# Refining an antibody against a YcbK family protein

The surface covered by this antibody lies on a bacterial YcbK family protein, where two helices sit beside a few short strands. One side offers a cluster of aromatic side chains, while the helices mix oily residues with acidic and polar ones. All structures and binding changes described here are a computational model's predictions, not experimental observations.

Target sequence: MTNQTNWRWPDFSRVEMSCRHCEQAYHWPAFMDALQAARDQIGRPFHILSAHRCSLHNARVGGASRSQHLRLAVDIALRDHDPGALYMSLSEAGFTGFGFYTTFIHADMGPVRQWFGTRKARTLWQQD

Starting antibody variable domains: VH: EVQLVESGGGLVQPGGSLRLSCAASGFTVDLYDIHWVRQAPGKGLEWVARILAFLLLKRYADSVKGRFTISADTSKNTAYLQMNSLRAEDTAVYYCAKKEVRRGPGAISVWGQGTLVTVSS VL: DIQMTQSPSSLSASVGDRVTITCRASQDISSSYRKYLAWYQQKPGKAPKLLIYWASNLQSGVPSRFSGSGSGTDFTLTISSLQPEDFATYYCQQTTLYTITFGQGTKVEIK

Numbering runs sequentially along each chain rather than following an antibody scheme. Antibody residues are marked heavy or light, and all others belong to the target.

At the start, heavy Phe54 and heavy Leu55 of CDR-H2 covered the target's aromatic cluster of Tyr87, Phe100, Phe116 and Trp125. Heavy Arg50 and heavy Lys99 formed salt bridges with target Glu92, and CDR-H3 reached toward Thr96 and Val112. The light chain lay along the helix bearing Asp33, Asp40 and Gln41. Each mutant was built on the best design so far and compared with it.

## CDR-H2 and the aromatic cluster

With tyrosine in place of heavy Leu55, predicted affinity was far lower, and the mutation was dropped. Leucine had nestled among target Tyr87, Phe100, Phe116 and Trp125, whereas tyrosine merely grazed Gln126. An aromatic patch does not necessarily welcome another ring: this one was probably too large and rigid for the space.

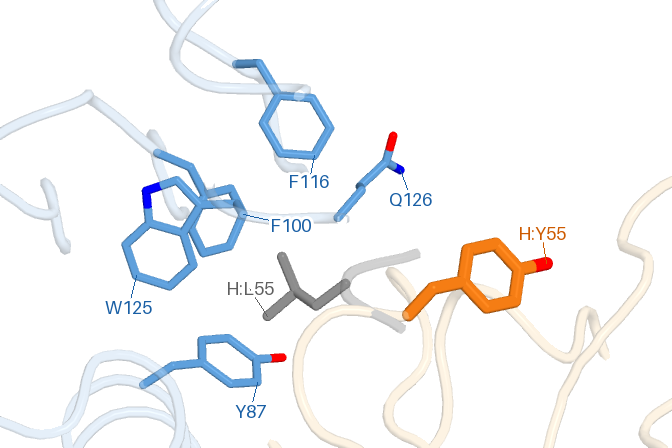
Tyrosine in place of heavy Leu55 near Tyr87, Phe100, Phe116, Trp125 and Gln126, with the old side chain gray, the new one orange and target residues blue. The close-ups each come from a single predicted structure, whose polar contacts are dashed; only those that persist from model to model count as bonds in the text.

A mutant with aspartate in place of heavy Leu55 and lysine in place of heavy Arg59 was strongly disfavored by the calculation and set aside. The model could not place it on the target with confidence, so its contacts are unknown. Since heavy Arg59 had only brushed target Asp82, the likelier cause is the cost of burying a charged aspartate among aromatic rings.

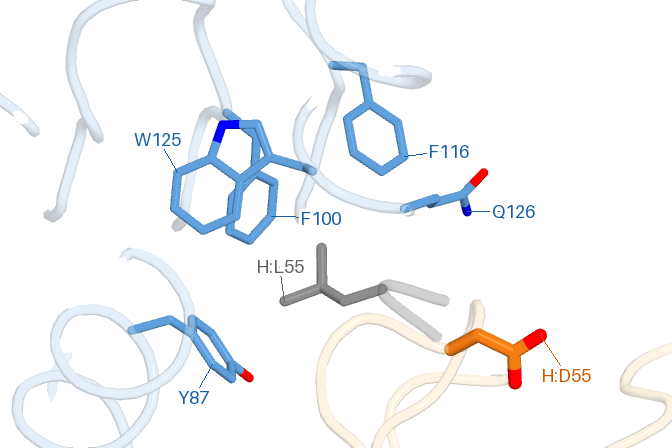
Aspartate in place of heavy Leu55, laid onto the earlier design's pose, with target Tyr87, Phe100, Phe116, Trp125 and Gln126.

Arginine in place of heavy Leu55, combined with lysine in place of heavy Arg103, made the antibody much less likely to bind, by the model. The new arginine left the aromatic cluster and formed a salt bridge with target Asp128. The lysine still touched Thr96 but lacked its predecessor's contact with Val112 and hydrogen bond to the Gly110 backbone. Either loss may have mattered, and the new salt bridge evidently did not compensate. The starting design remained the best.

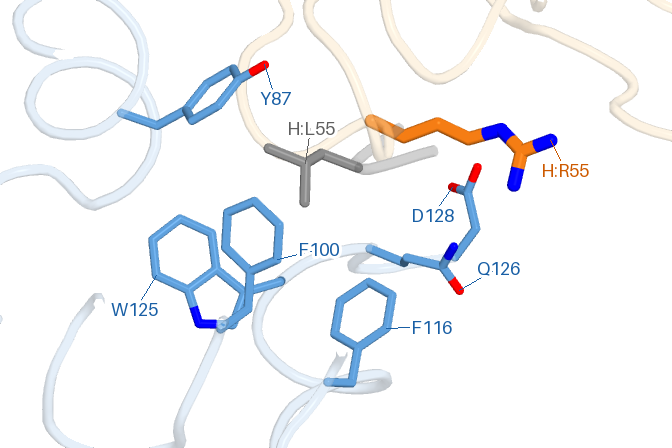
Arginine in place of heavy Leu55, with target Tyr87, Phe100, Phe116, Trp125, Gln126 and Asp128.

## The light chain along the helices

Predicted affinity hardly moved with arginine in place of light Tyr33 and leucine in place of light Tyr98, and neither was kept. The arginine gave up tyrosine's contacts with target Arg8, Trp9 and Gln36, but met Ala37 and paired with the charge of Asp33. The leucine settled against Gly84, Ala85 and Met88, where tyrosine had made no lasting contact. Gains and losses may have cancelled out.

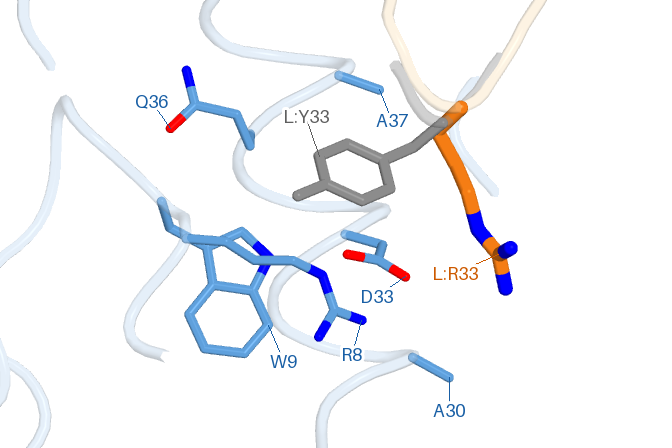
Arginine in place of light Tyr33, with target Arg8, Trp9, Ala30, Asp33, Gln36 and Ala37.

## The heavy loops around Glu92 and Phe116

Alanine in place of heavy Pro105 was favored by the calculation, and this mutant became the best design so far. Proline had not steadily engaged the target, but alanine rested against Glu92. Elsewhere, heavy Tyr32 reached Val112 and heavy Leu57 reached Tyr87, while heavy Arg102 lost hydrogen bonds to Tyr87 and the Thr96 backbone. Removing proline's constraint on the backbone may have let CDR-H3 settle more comfortably.

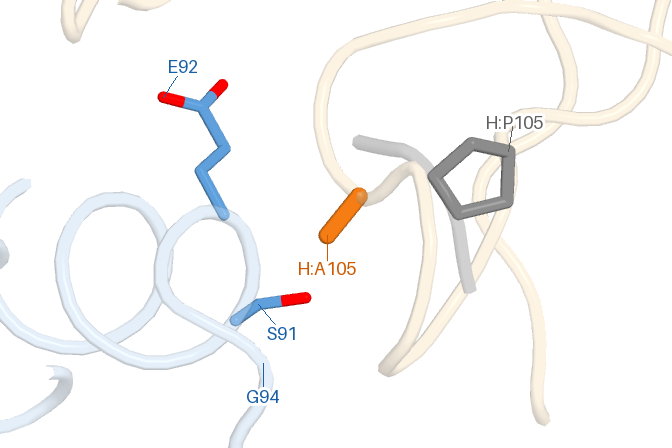
Alanine in place of heavy Pro105, with the old binder laid onto the new pose and target Ser91, Glu92 and Gly94 drawn.

Putting glycine in place of heavy Phe54 and phenylalanine in place of light Tyr98 lowered predicted affinity, so both were discarded. Glycine preserved the backbone hydrogen bond to target Gln126, but the ring's contacts with Phe100, Gln114, Trp115 and Phe116 vanished. The light-chain phenylalanine kept Ala85 and added Met88. Uncovering the aromatic surface seems the more probable source of the loss.

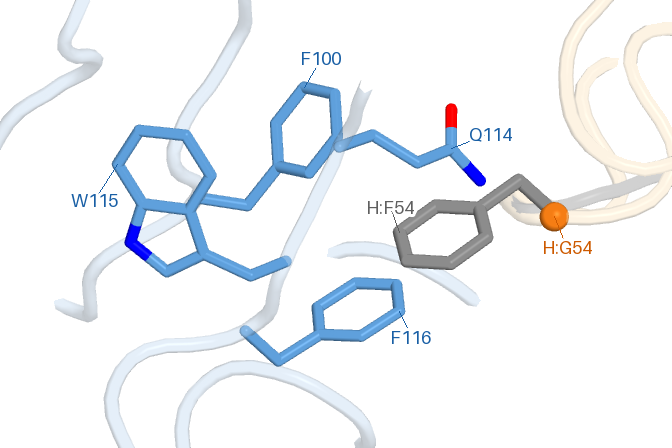
Glycine in place of heavy Phe54, with target Phe100, Gln114, Trp115 and Phe116.

The calculation was indifferent to serine in place of heavy Gly106, which was not adopted. Glycine had scarcely reached target Glu92, while serine lay against it and made a hydrogen bond. Such a bond can be worth little when both partners must give up bonds to water to form it.

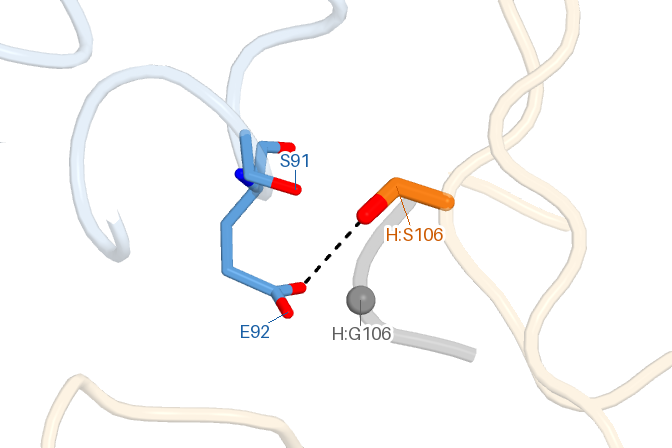
Serine in place of heavy Gly106, with target Ser91 and Glu92.

By the model, a mutant carrying valine in place of heavy Leu55 and isoleucine in place of light Thr96 was less likely to bind, and it went no further. Valine still met target Phe100, Phe116 and Trp125 but no longer reached Tyr87. The light-chain position stayed at the fringe of Gln41, and light Thr95 lost contact with Glu92. Valine may be a little too short, although it was not tested alone.

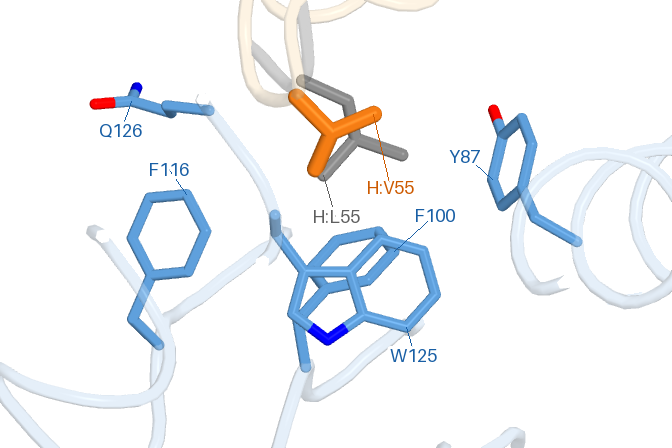
Valine in place of heavy Leu55, with target Tyr87, Phe100, Phe116, Trp125 and Gln126.

Leucine in place of heavy Phe54, together with phenylalanine in place of light Leu97, left predicted affinity about level, and the best design stood. The heavy-chain leucine retained target Gln114, Phe116 and the backbone bond to Gln126, but not Phe100 or Trp115. The light-chain phenylalanine lost its predecessor's hold on Gln41, Ile42 and Ser89, and the salt bridge from heavy Lys99 to Glu92 also disappeared. The contacts do not explain why these losses cost so little.

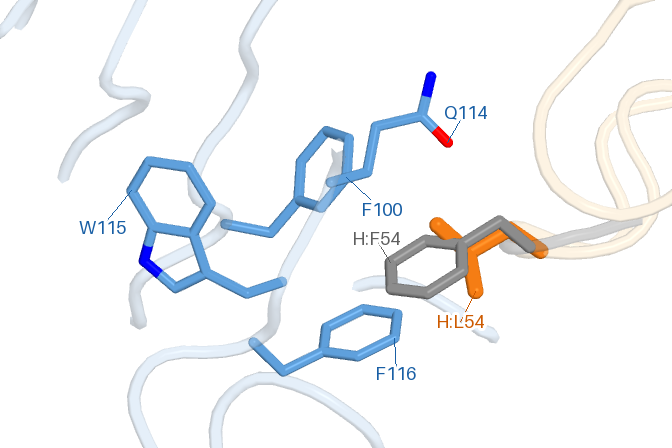
Leucine in place of heavy Phe54, with target Phe100, Gln114, Trp115 and Phe116.

## Around the central helix

The calculation disfavored glycine in place of heavy Leu31 paired with histidine in place of light Arg34, and the pair was rejected. Leucine had leaned on target Gln114, which glycine hardly reached. Histidine maintained arginine's hydrogen bond to the Ala93 backbone and added contact with Ala37 and Ala93. Lost packing, a looser CDR-H1 or the removal of a positive charge could each have contributed.

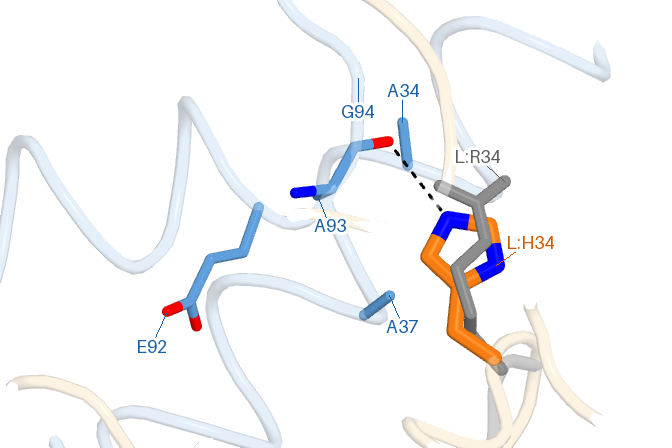
Histidine in place of light Arg34, with target Ala34, Ala37, Glu92, Ala93 and Gly94.

Arginine in place of heavy Leu52 was about as likely to bind, by the model, and leucine stayed. Arginine kept the contact with target Tyr87, touched Met88, and hydrogen-bonded to Tyr87 and Ser91. However, heavy Arg50 lost its salt bridge with Glu92, so one polar interaction may simply have been traded for others.

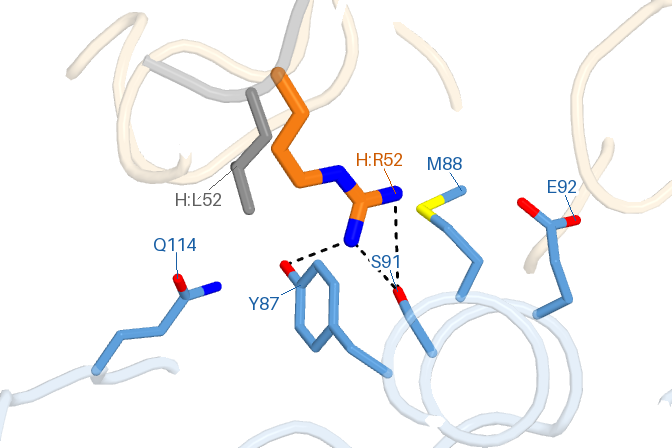
Arginine in place of heavy Leu52, with target Tyr87, Met88, Ser91, Glu92 and Gln114.

No real change in predicted affinity followed from methionine in place of heavy Arg59, and it was not carried forward. Arginine had only skimmed target Asp82, Gly84 and Met88, and methionine made no persistent contact. CDR-H3 gained backbone hydrogen bonds to Glu92 without evident benefit. Heavy position 59 appears peripheral.

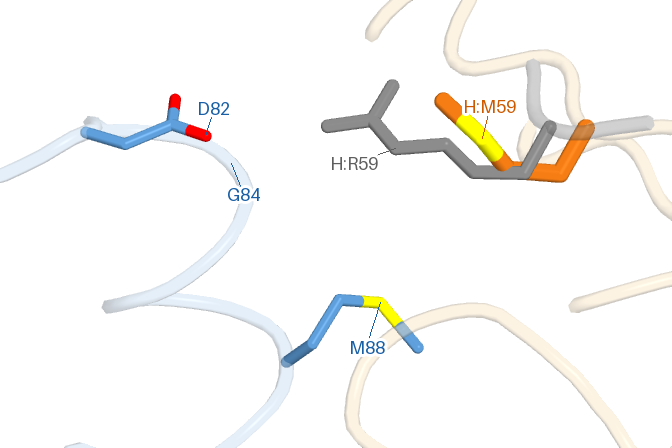
Methionine in place of heavy Arg59, with target Asp82, Gly84 and Met88.

## CDR-H2 and CDR-L1

Isoleucine in place of heavy Leu55 and glutamine in place of light Tyr33 gave higher predicted affinity, and both entered the best design so far. Like leucine, isoleucine touched target Tyr87, Phe100, Phe116 and Trp125. Glutamine kept tyrosine's contacts with Trp9, Asp33 and Gln36 but lost a hydrogen bond to the Arg8 backbone, while neighboring light Ser32 gained a backbone hydrogen bond to Asp40. A snugger hydrophobic fit or a better-seated CDR-L1 could be responsible, and the credit cannot be divided.

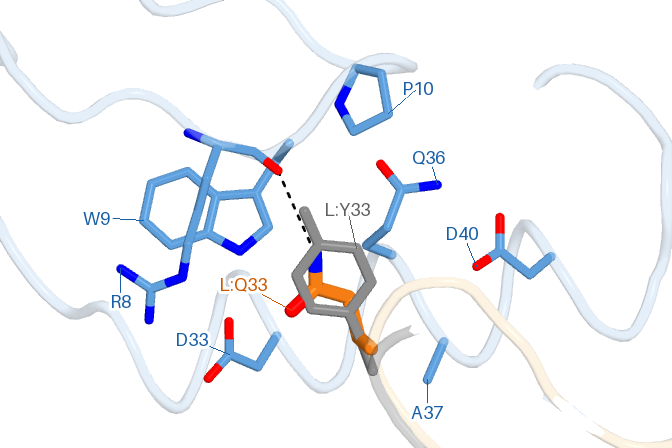
Glutamine in place of light Tyr33, with target Arg8, Trp9, Pro10, Asp33, Gln36, Ala37 and Asp40.

With proline in place of heavy Phe54, predicted affinity was lower, so phenylalanine remained. Proline retained most of the ring's partners, exchanging target Trp115 for Tyr87, but the surroundings shifted. Heavy Leu31 came away from Gln114, heavy Tyr32 left Val112, and heavy Asp33 ended up near the like charge of Glu92. The small, constrained residue may have altered how the heavy chain sat.

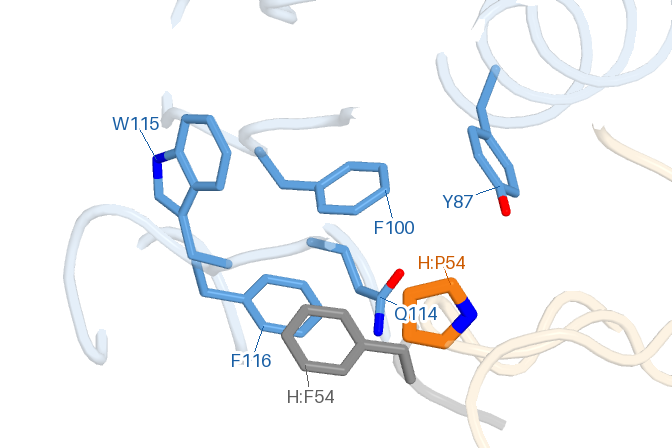
Proline in place of heavy Phe54, with target Tyr87, Phe100, Gln114, Trp115 and Phe116.

## CDR-H3 near Thr96

Glutamine in place of heavy Lys99 and glycine in place of heavy Arg102 made a mutant more likely to bind, by the model, and both were kept. Lysine had hydrogen-bonded to target Ser91, and arginine had touched Thr96 and bonded to the backbone of Met109 and Gly110. Both replacements made only glancing contact. Meanwhile, heavy Val101 reached Val112, heavy Ala105 exchanged packing against Glu92 for a backbone hydrogen bond, and light Arg34 moved against Ala93. Shedding long, charged side chains may have reduced crowding or the cost of displacing water, but neither mutation was tested separately.

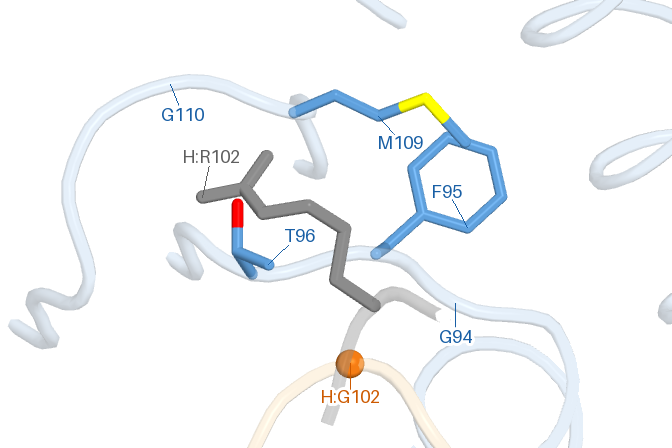
Glycine in place of heavy Arg102, with target Gly94, Phe95, Thr96, Met109 and Gly110.

## The resulting complex

That mutant was the best overall, with a confidently modelled interface and far higher predicted affinity than the start. It carried heavy Ile55, Gln99, Gly102 and Ala105, plus light Gln33.

Final sequences: VH: EVQLVESGGGLVQPGGSLRLSCAASGFTVDLYDIHWVRQAPGKGLEWVARILAFILLKRYADSVKGRFTISADTSKNTAYLQMNSLRAEDTAVYYCAKQEVGRGAGAISVWGQGTLVTVSS VL: DIQMTQSPSSLSASVGDRVTITCRASQDISSSQRKYLAWYQQKPGKAPKLLIYWASNLQSGVPSRFSGSGSGTDFTLTISSLQPEDFATYYCQQTTLYTITFGQGTKVEIK

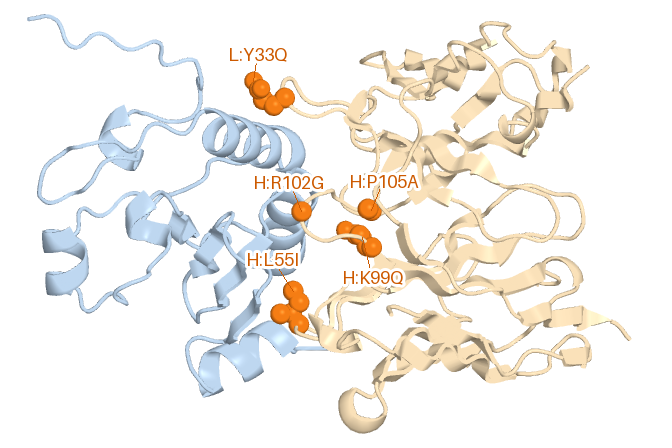
The whole final complex, with the target pale blue, the antibody pale orange and the side chains that differ from the start as orange spheres.

## What this target wants

The predictions favor hydrophobic cover of the aromatic cluster above all. At heavy 55, facing target Tyr87, Phe100, Phe116 and Trp125, they favor leucine or isoleucine. Tyrosine and the mutants with a charge there fared far worse, and the valine mutant also fell short. At heavy 54, facing Phe100, Gln114 and Phe116, they favor a sizeable nonpolar side chain: phenylalanine, or possibly leucine, rather than glycine or proline.

In CDR-H3, the calculations favor alanine over proline at heavy 105, and neutral glutamine and glycine together at heavy 99 and 102. The best model keeps heavy Arg50 paired with target Glu92, heavy Leu31 by Gln114 and light Arg34 by Ala93, with light Gln33 and light Leu97 along the helices. Extra hydrogen bonds or salt bridges were no reliable guide to predicted affinity, and are best not pursued at the expense of the hydrophobic fit.